The most distinctive residue of this site was a tyrosine, the last of four crowded into a short stretch of a HEPN domain-containing protein from a Candidatus Bathyarchaeota archaeon. The binder was a 125-residue nanobody.

Target sequence: MSVSVAMHEIEAIEGLLSPYVYYSYEAERVLAALRELKDALNKMDKHRIRQVMEGLSNIESMAAPYRGYDFVEEALEHSKRLLDELRKIVEV

Starting nanobody: QVQLVETGGGLVQPGGSLRLSCTASGFVYDDYTSNWVRQAPGKGLEWLSGIRAGFNVRYYADSVKGRFTISRDNAKNTLYLQMNSLQPDDTAVYFCAKWTTPNDSLTGSIGQWIWGQGTQVTVSS

All structures and binding outcomes here were predictions, with no experiment behind them. Numbering runs sequentially along each chain, without an antibody scheme. Every mutation was made in the nanobody, on the best design so far, called the incumbent.

## Trial 1: R52->N and W99->N

R52->N shortened and neutralized a CDR2 side chain, while W99->N removed a CDR3 indole. The start had no reliable pose, so neither old residue had assignable contacts. The variant was predicted to bind less strongly than the incumbent. It could not be placed either, leaving the cause open.

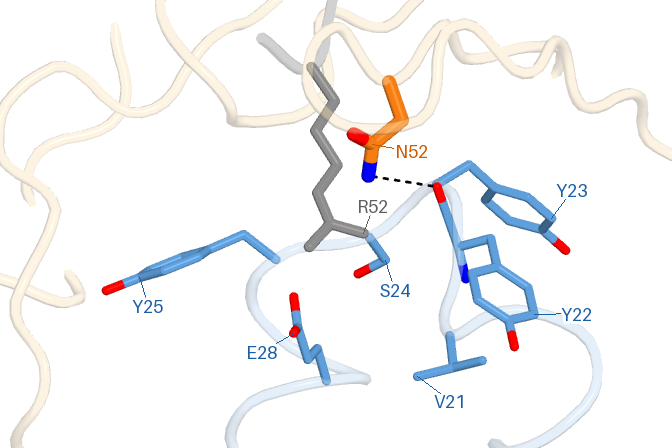
R52->N, with the old side chain gray, the new one orange, and target residues including V21, Y25 and E28 blue. Throughout, dashed lines are the polar contacts of just the one model drawn; the text goes by what most predictions agree on, which may be fewer bonds.

## Trial 2: W99->K

W99->K alone exchanged that indole, its partners still unknown, for a flexible cation. Our calculations indicated that it disfavored complex formation. Lost aromatic surface may have mattered, but no dependable pose emerged to test that reading.

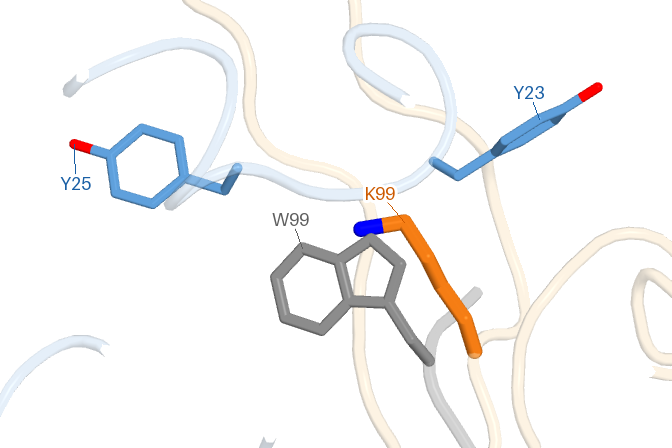
W99->K in superposition, beside target Y23 and Y25.

## Trial 3: R52->K

R52->K kept the charge of the unplaced arginine but gave up its guanidinium. Predicted affinity declined from the incumbent. The binding geometry remained uncertain, though the result suggested that positive charge alone was insufficient.

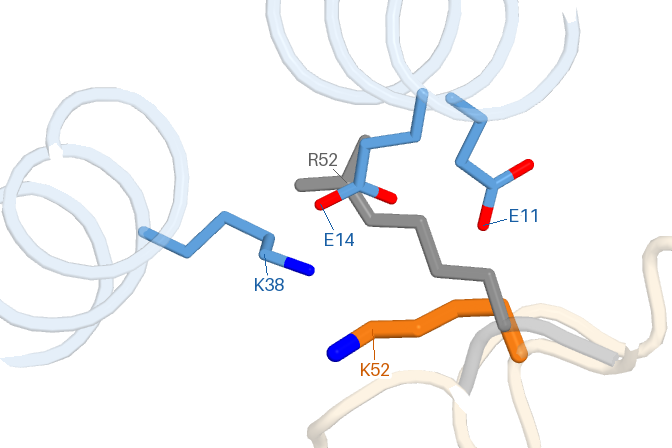
R52->K in superposition, with target E11, E14 and K38.

## Trial 4: S109->F

S109->F replaced a small polar CDR3 residue, also without defined contacts, with a phenyl ring. The variant was predicted to bind more strongly and became the incumbent. The nanobody now adopted a credible pose, with F109 against target V30, A33, G55 and L56. These small and aliphatic residues lay on two helices and probably offered a hydrophobic recess that serine could not fill.

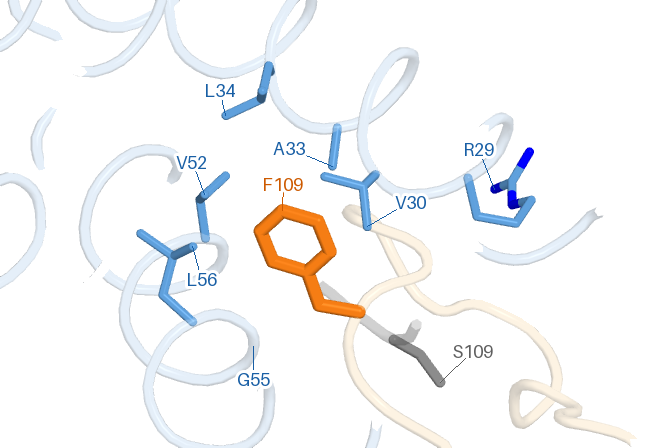
S109->F in superposition, among target V30, A33, G55 and L56.

## Trial 5: R52->F

R52->F removed an arginine that, in this pose, hydrogen-bonded to the target's V21 backbone, lay along its Y23, S24 and Y25, and formed a salt bridge with its E28. The calculations indicated that this strongly disfavored complex formation. No reliable pose survived, presumably because a phenyl ring could reproduce neither polar interaction, however aromatic its surroundings.

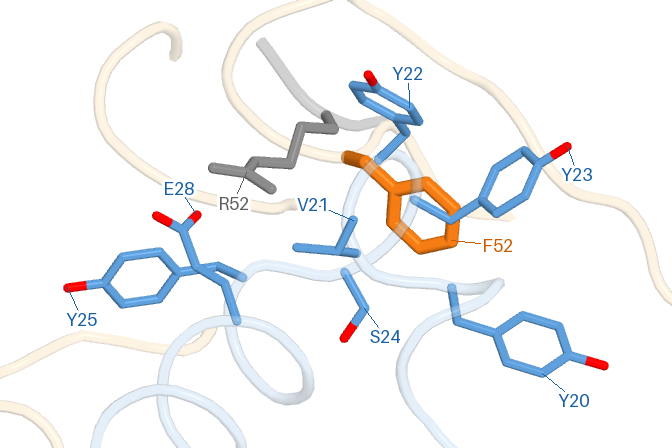
R52->F in superposition, near target V21, Y23, Y25 and E28.

## Trial 6: T33->F and W113->V

T33->F enlarged a CDR1 residue that only grazed target Y23 through E26. W113->V removed a CDR3 tryptophan that rested on target M62, P65 and Y66 and hydrogen-bonded to the backbone of S61 and M62. Predicted affinity fell far below the incumbent's, and the pose became uncertain. Crowding at position 33 or loss of the indole could each have been responsible.

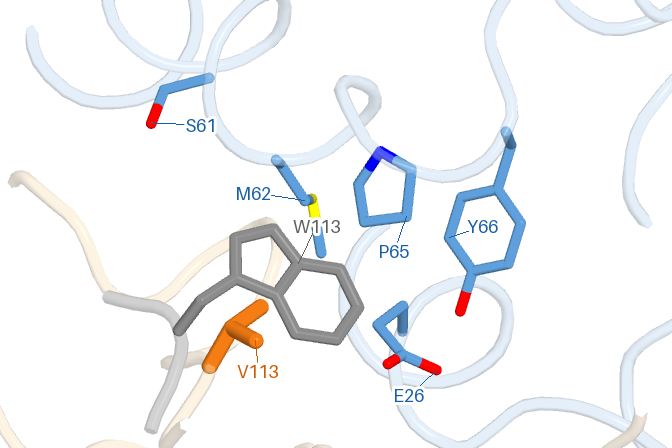
W113->V in superposition, with target S61, M62, P65 and Y66.

## Trial 7: I110->L and W113->L

I110->L rearranged a CDR3 side chain lying on target E54 and G55, while W113->L replaced the indole beside target M62, P65 and Y66. The variant was predicted to bind far less strongly and had no convincing placement. Like valine, leucine lacked tryptophan's broad face and hydrogen-bond donor, a plausible cause, although I110->L could have contributed.

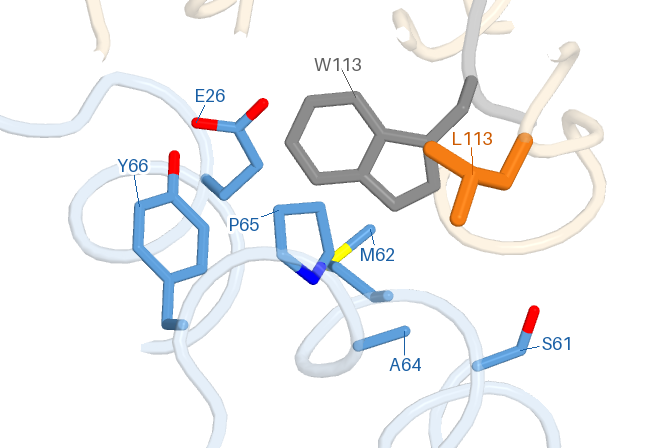
W113->L beside target S61, M62, P65 and Y66.

## Trial 8: D31->R

D31->R reversed the charge of a CDR1 residue that made only glancing contact with target Y25. Our calculations indicated that it favored complex formation, and it joined F109 in the incumbent. R31 packed against Y25, probably because its longer chain and flat guanidinium suited an aromatic ring better than a short carboxylate did.

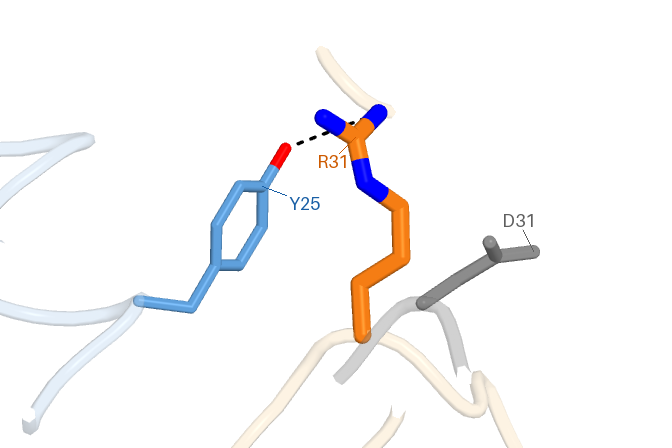
D31->R next to target Y25.

## Trial 9: F109->Y

F109->Y added a hydroxyl to a ring surrounded by target R29, V30, A33, G55, L56 and M62, at a residue whose backbone hydrogen-bonded to target N58. Predicted affinity dropped steeply, and the pose was no longer trustworthy. The likeliest explanation was that this largely apolar recess offered the hydroxyl too little room or no partner to replace water.

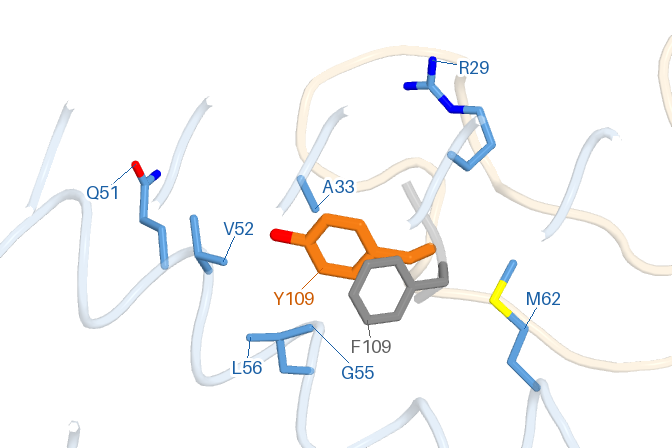
F109->Y among target R29, A33, G55, L56 and M62.

## Trial 10: G54->K and F109->M

G54->K added a side chain at a CDR2 position with no persistent target contact, and F109->M replaced the ring in the recess with a flexible thioether. The variant was predicted to bind far more strongly, and both mutations entered the incumbent.

M109 kept the phenylalanine's contacts and also reached target I59, while K54 just brushed target E28. Elsewhere, binder L45, W99 and W113 gained packing on target P65, Y25 and E26, respectively. Binder Y32 left target E26 and R29, and binder T33 lost its hydrogen bond to E26. Methionine may have followed the recess more closely, and lysine may have added electrostatic attraction, but their shares could not be separated.

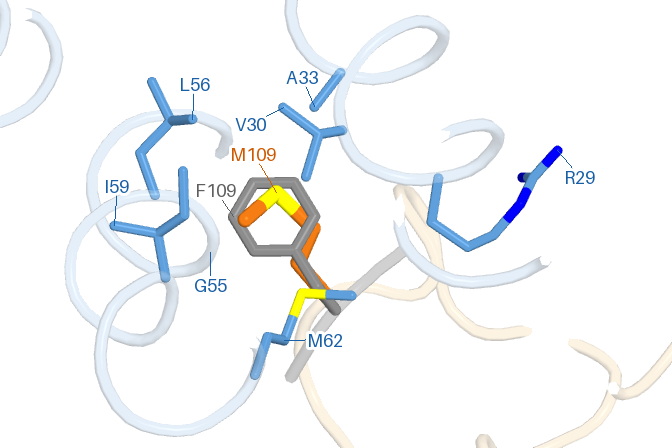
F109->M among target V30, A33, L56, I59 and M62.

## Trial 11: R52->N

R52->N, now alone, replaced the arginine that engaged the target's V21 backbone, Y25 ring and E28 carboxylate. By our calculations, it strongly disfavored complex formation. N52 merely skimmed target Y22 through Y25. Binder Y59 gained packing on target Y20, and the binder's T107 backbone bonded to target R29, but framework V37 and L45 left target P65, and binder M109 left target A33. Asparagine apparently lacked the reach and charge to anchor CDR2.

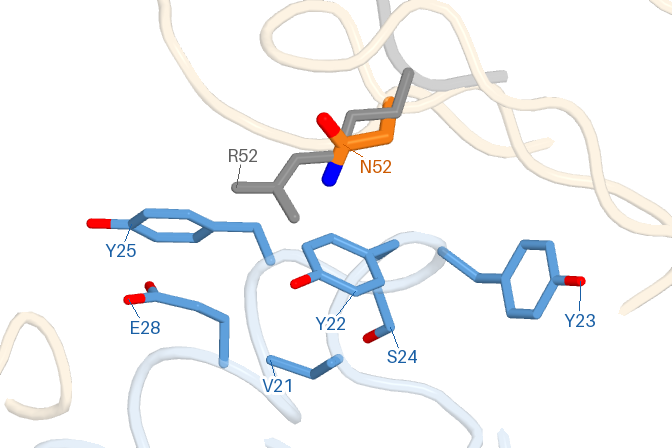
R52->N alongside target V21 through Y25 and E28.

## Trial 12: T33->Y

T33->Y replaced a threonine that now hydrogen-bonded to the backbone of target Y23 and Y25. Predicted affinity declined from the incumbent. Y33 lay against target S24, Y25 and E26 and hydrogen-bonded to Y66. Binder R52 gained a bond to the target's S24 backbone and binder W99 reached target S61, while binder M109 lost target A33. The contacts did not readily explain the decline, though threonine's compact backbone bonds may have been worth more than their replacements.

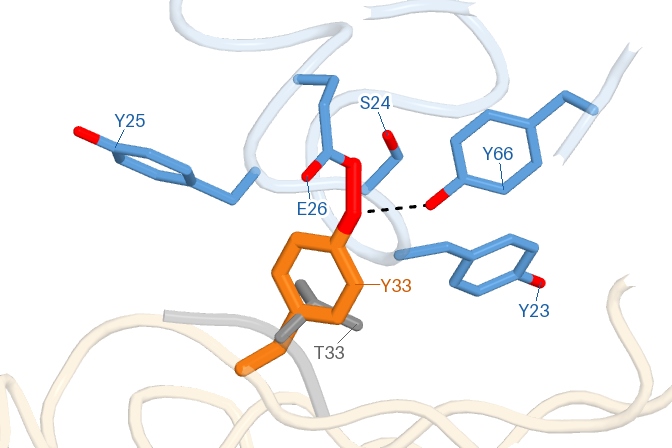
T33->Y with target Y23 through E26 and Y66.

## Trial 13: G108->L and W113->D

G108->L added bulk where CDR3 lightly met target R29 and M62. W113->D removed the indole that covered target E26, M62, P65 and Y66 and bonded to the neighboring backbone. The variant was predicted to bind far less strongly, with no well-defined pose. A carboxylate near target E26 was probably unfavorable, though losing glycine could also have strained the loop.

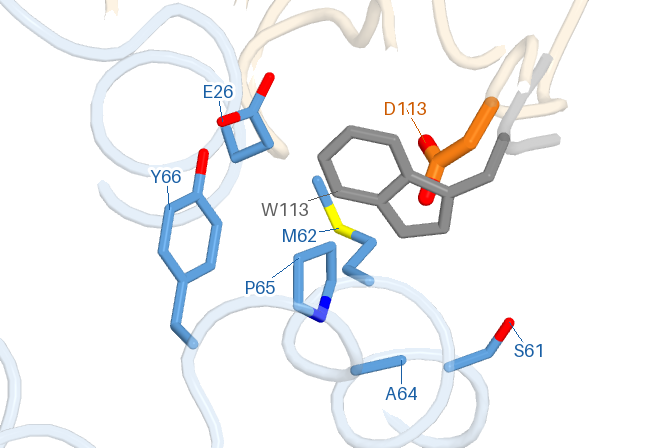
W113->D in superposition, near target E26, M62, P65 and Y66.

## Trial 14: R52->N and T107->I

R52->N again replaced the partner of target V21, Y25 and E28, while T107->I changed a CDR3 residue at the fringe of target R29, V52 and G55. The calculations indicated that the pair heavily disfavored complex formation. N52 rested on target Y23 and I107 on target Q51 and V52, while binder T33 lost its bond to the Y23 backbone. The added packing apparently could not make up for the arginine.

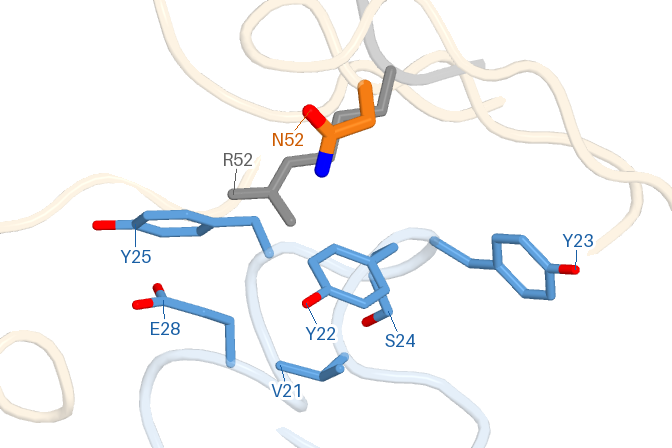
R52->N near target V21, Y23, Y25 and E28.

## Trial 15: L106->D

L106->D put an acid in place of a CDR3 leucine that leaned on target Q51. Predicted affinity was lower than the incumbent's. D106 found no lasting partner, and binder L45 lost contact with target P65. The shorter, charged side chain probably preferred solvent to the surface leucine had covered.

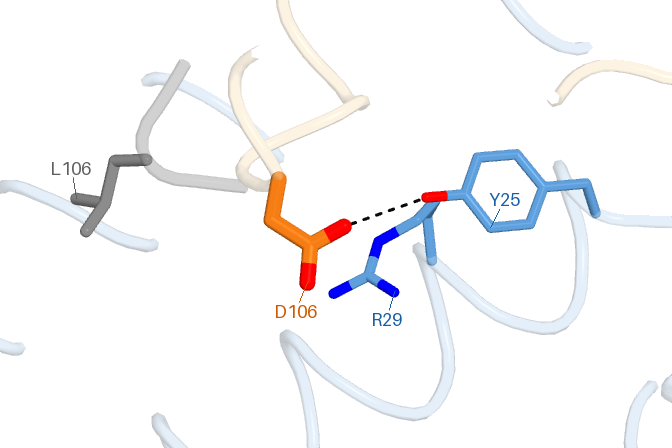
L106->D in superposition, with target Y25 and R29.

## Trial 16: R52->N and W113->D

R52->N and W113->D together replaced the arginine paired with target E28 and the tryptophan seated by target M62 and P65. The variant was predicted to bind far less strongly and could not be reliably placed. It had probably lost its hold on separate parts of the site, although R52->N alone had already been very costly.

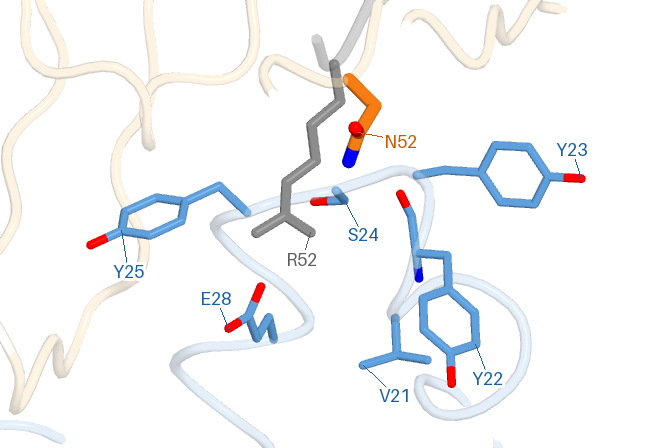
R52->N in superposition, beside target V21, Y25 and E28.

## Trial 17: N35->I and I110->H

N35->I changed a CDR1 residue in faint contact with target E26 and Y66, and I110->H changed one resting on target E54. Predicted affinity fell sharply. I35 met target P65, H110 lay on target E54 and G55, and the binder's G111 backbone bonded to target N58. However, binder T33 lost its bond to target Y23, and framework V37 and L45 left P65. Isoleucine may have displaced the proline from the framework, but neither mutation was tested alone.

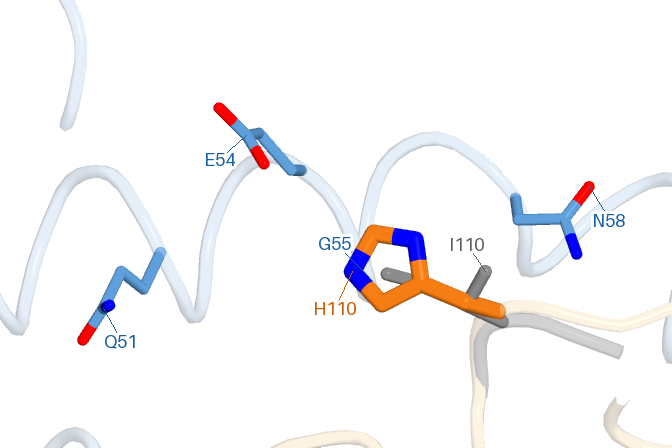
I110->H with target Q51, E54, G55 and N58.

## The best design

The incumbent from trial 10 ranked highest. It differed from the start by D31->R, G54->K and S109->M, and had a confidently modelled interface and far better predicted binding.

Final sequence: QVQLVETGGGLVQPGGSLRLSCTASGFVYDRYTSNWVRQAPGKGLEWLSGIRAKFNVRYYADSVKGRFTISRDNAKNTLYLQMNSLQPDDTAVYFCAKWTTPNDSLTGMIGQWIWGQGTQVTVSS

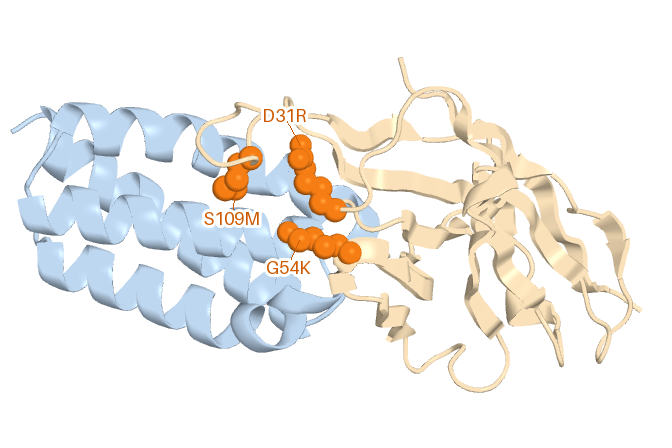
The whole complex, with the target pale blue, the nanobody pale orange and the side chains that differ from the start as orange spheres.

## What this target wanted

The predictions favored a hydrophobic side chain at binder position 109, in the recess around target V30, A33, G55 and L56. Phenylalanine served, and methionine accompanied by K54 did best. Along the target's tyrosine-rich stretch, they favored binder R52 for backbone bonding and the E28 salt bridge, R31 against Y25, and a compact, hydrogen-bonding T33.

Binder W113 supplied broad packing and backbone bonds around target M62, and every variant lacking it fared far worse in the models, although each carried a second mutation. Binder W99 and L106 added packing, while framework V37, L45, W47 and W115 gathered around target P65.

The predictions argued against serine or tyrosine at binder position 109, the tested replacements for R52, an aromatic ring at 33 and an acid at 106. New contacts did not signal better predicted binding when they came at the expense of the R52 salt bridge or the framework's hold on target P65.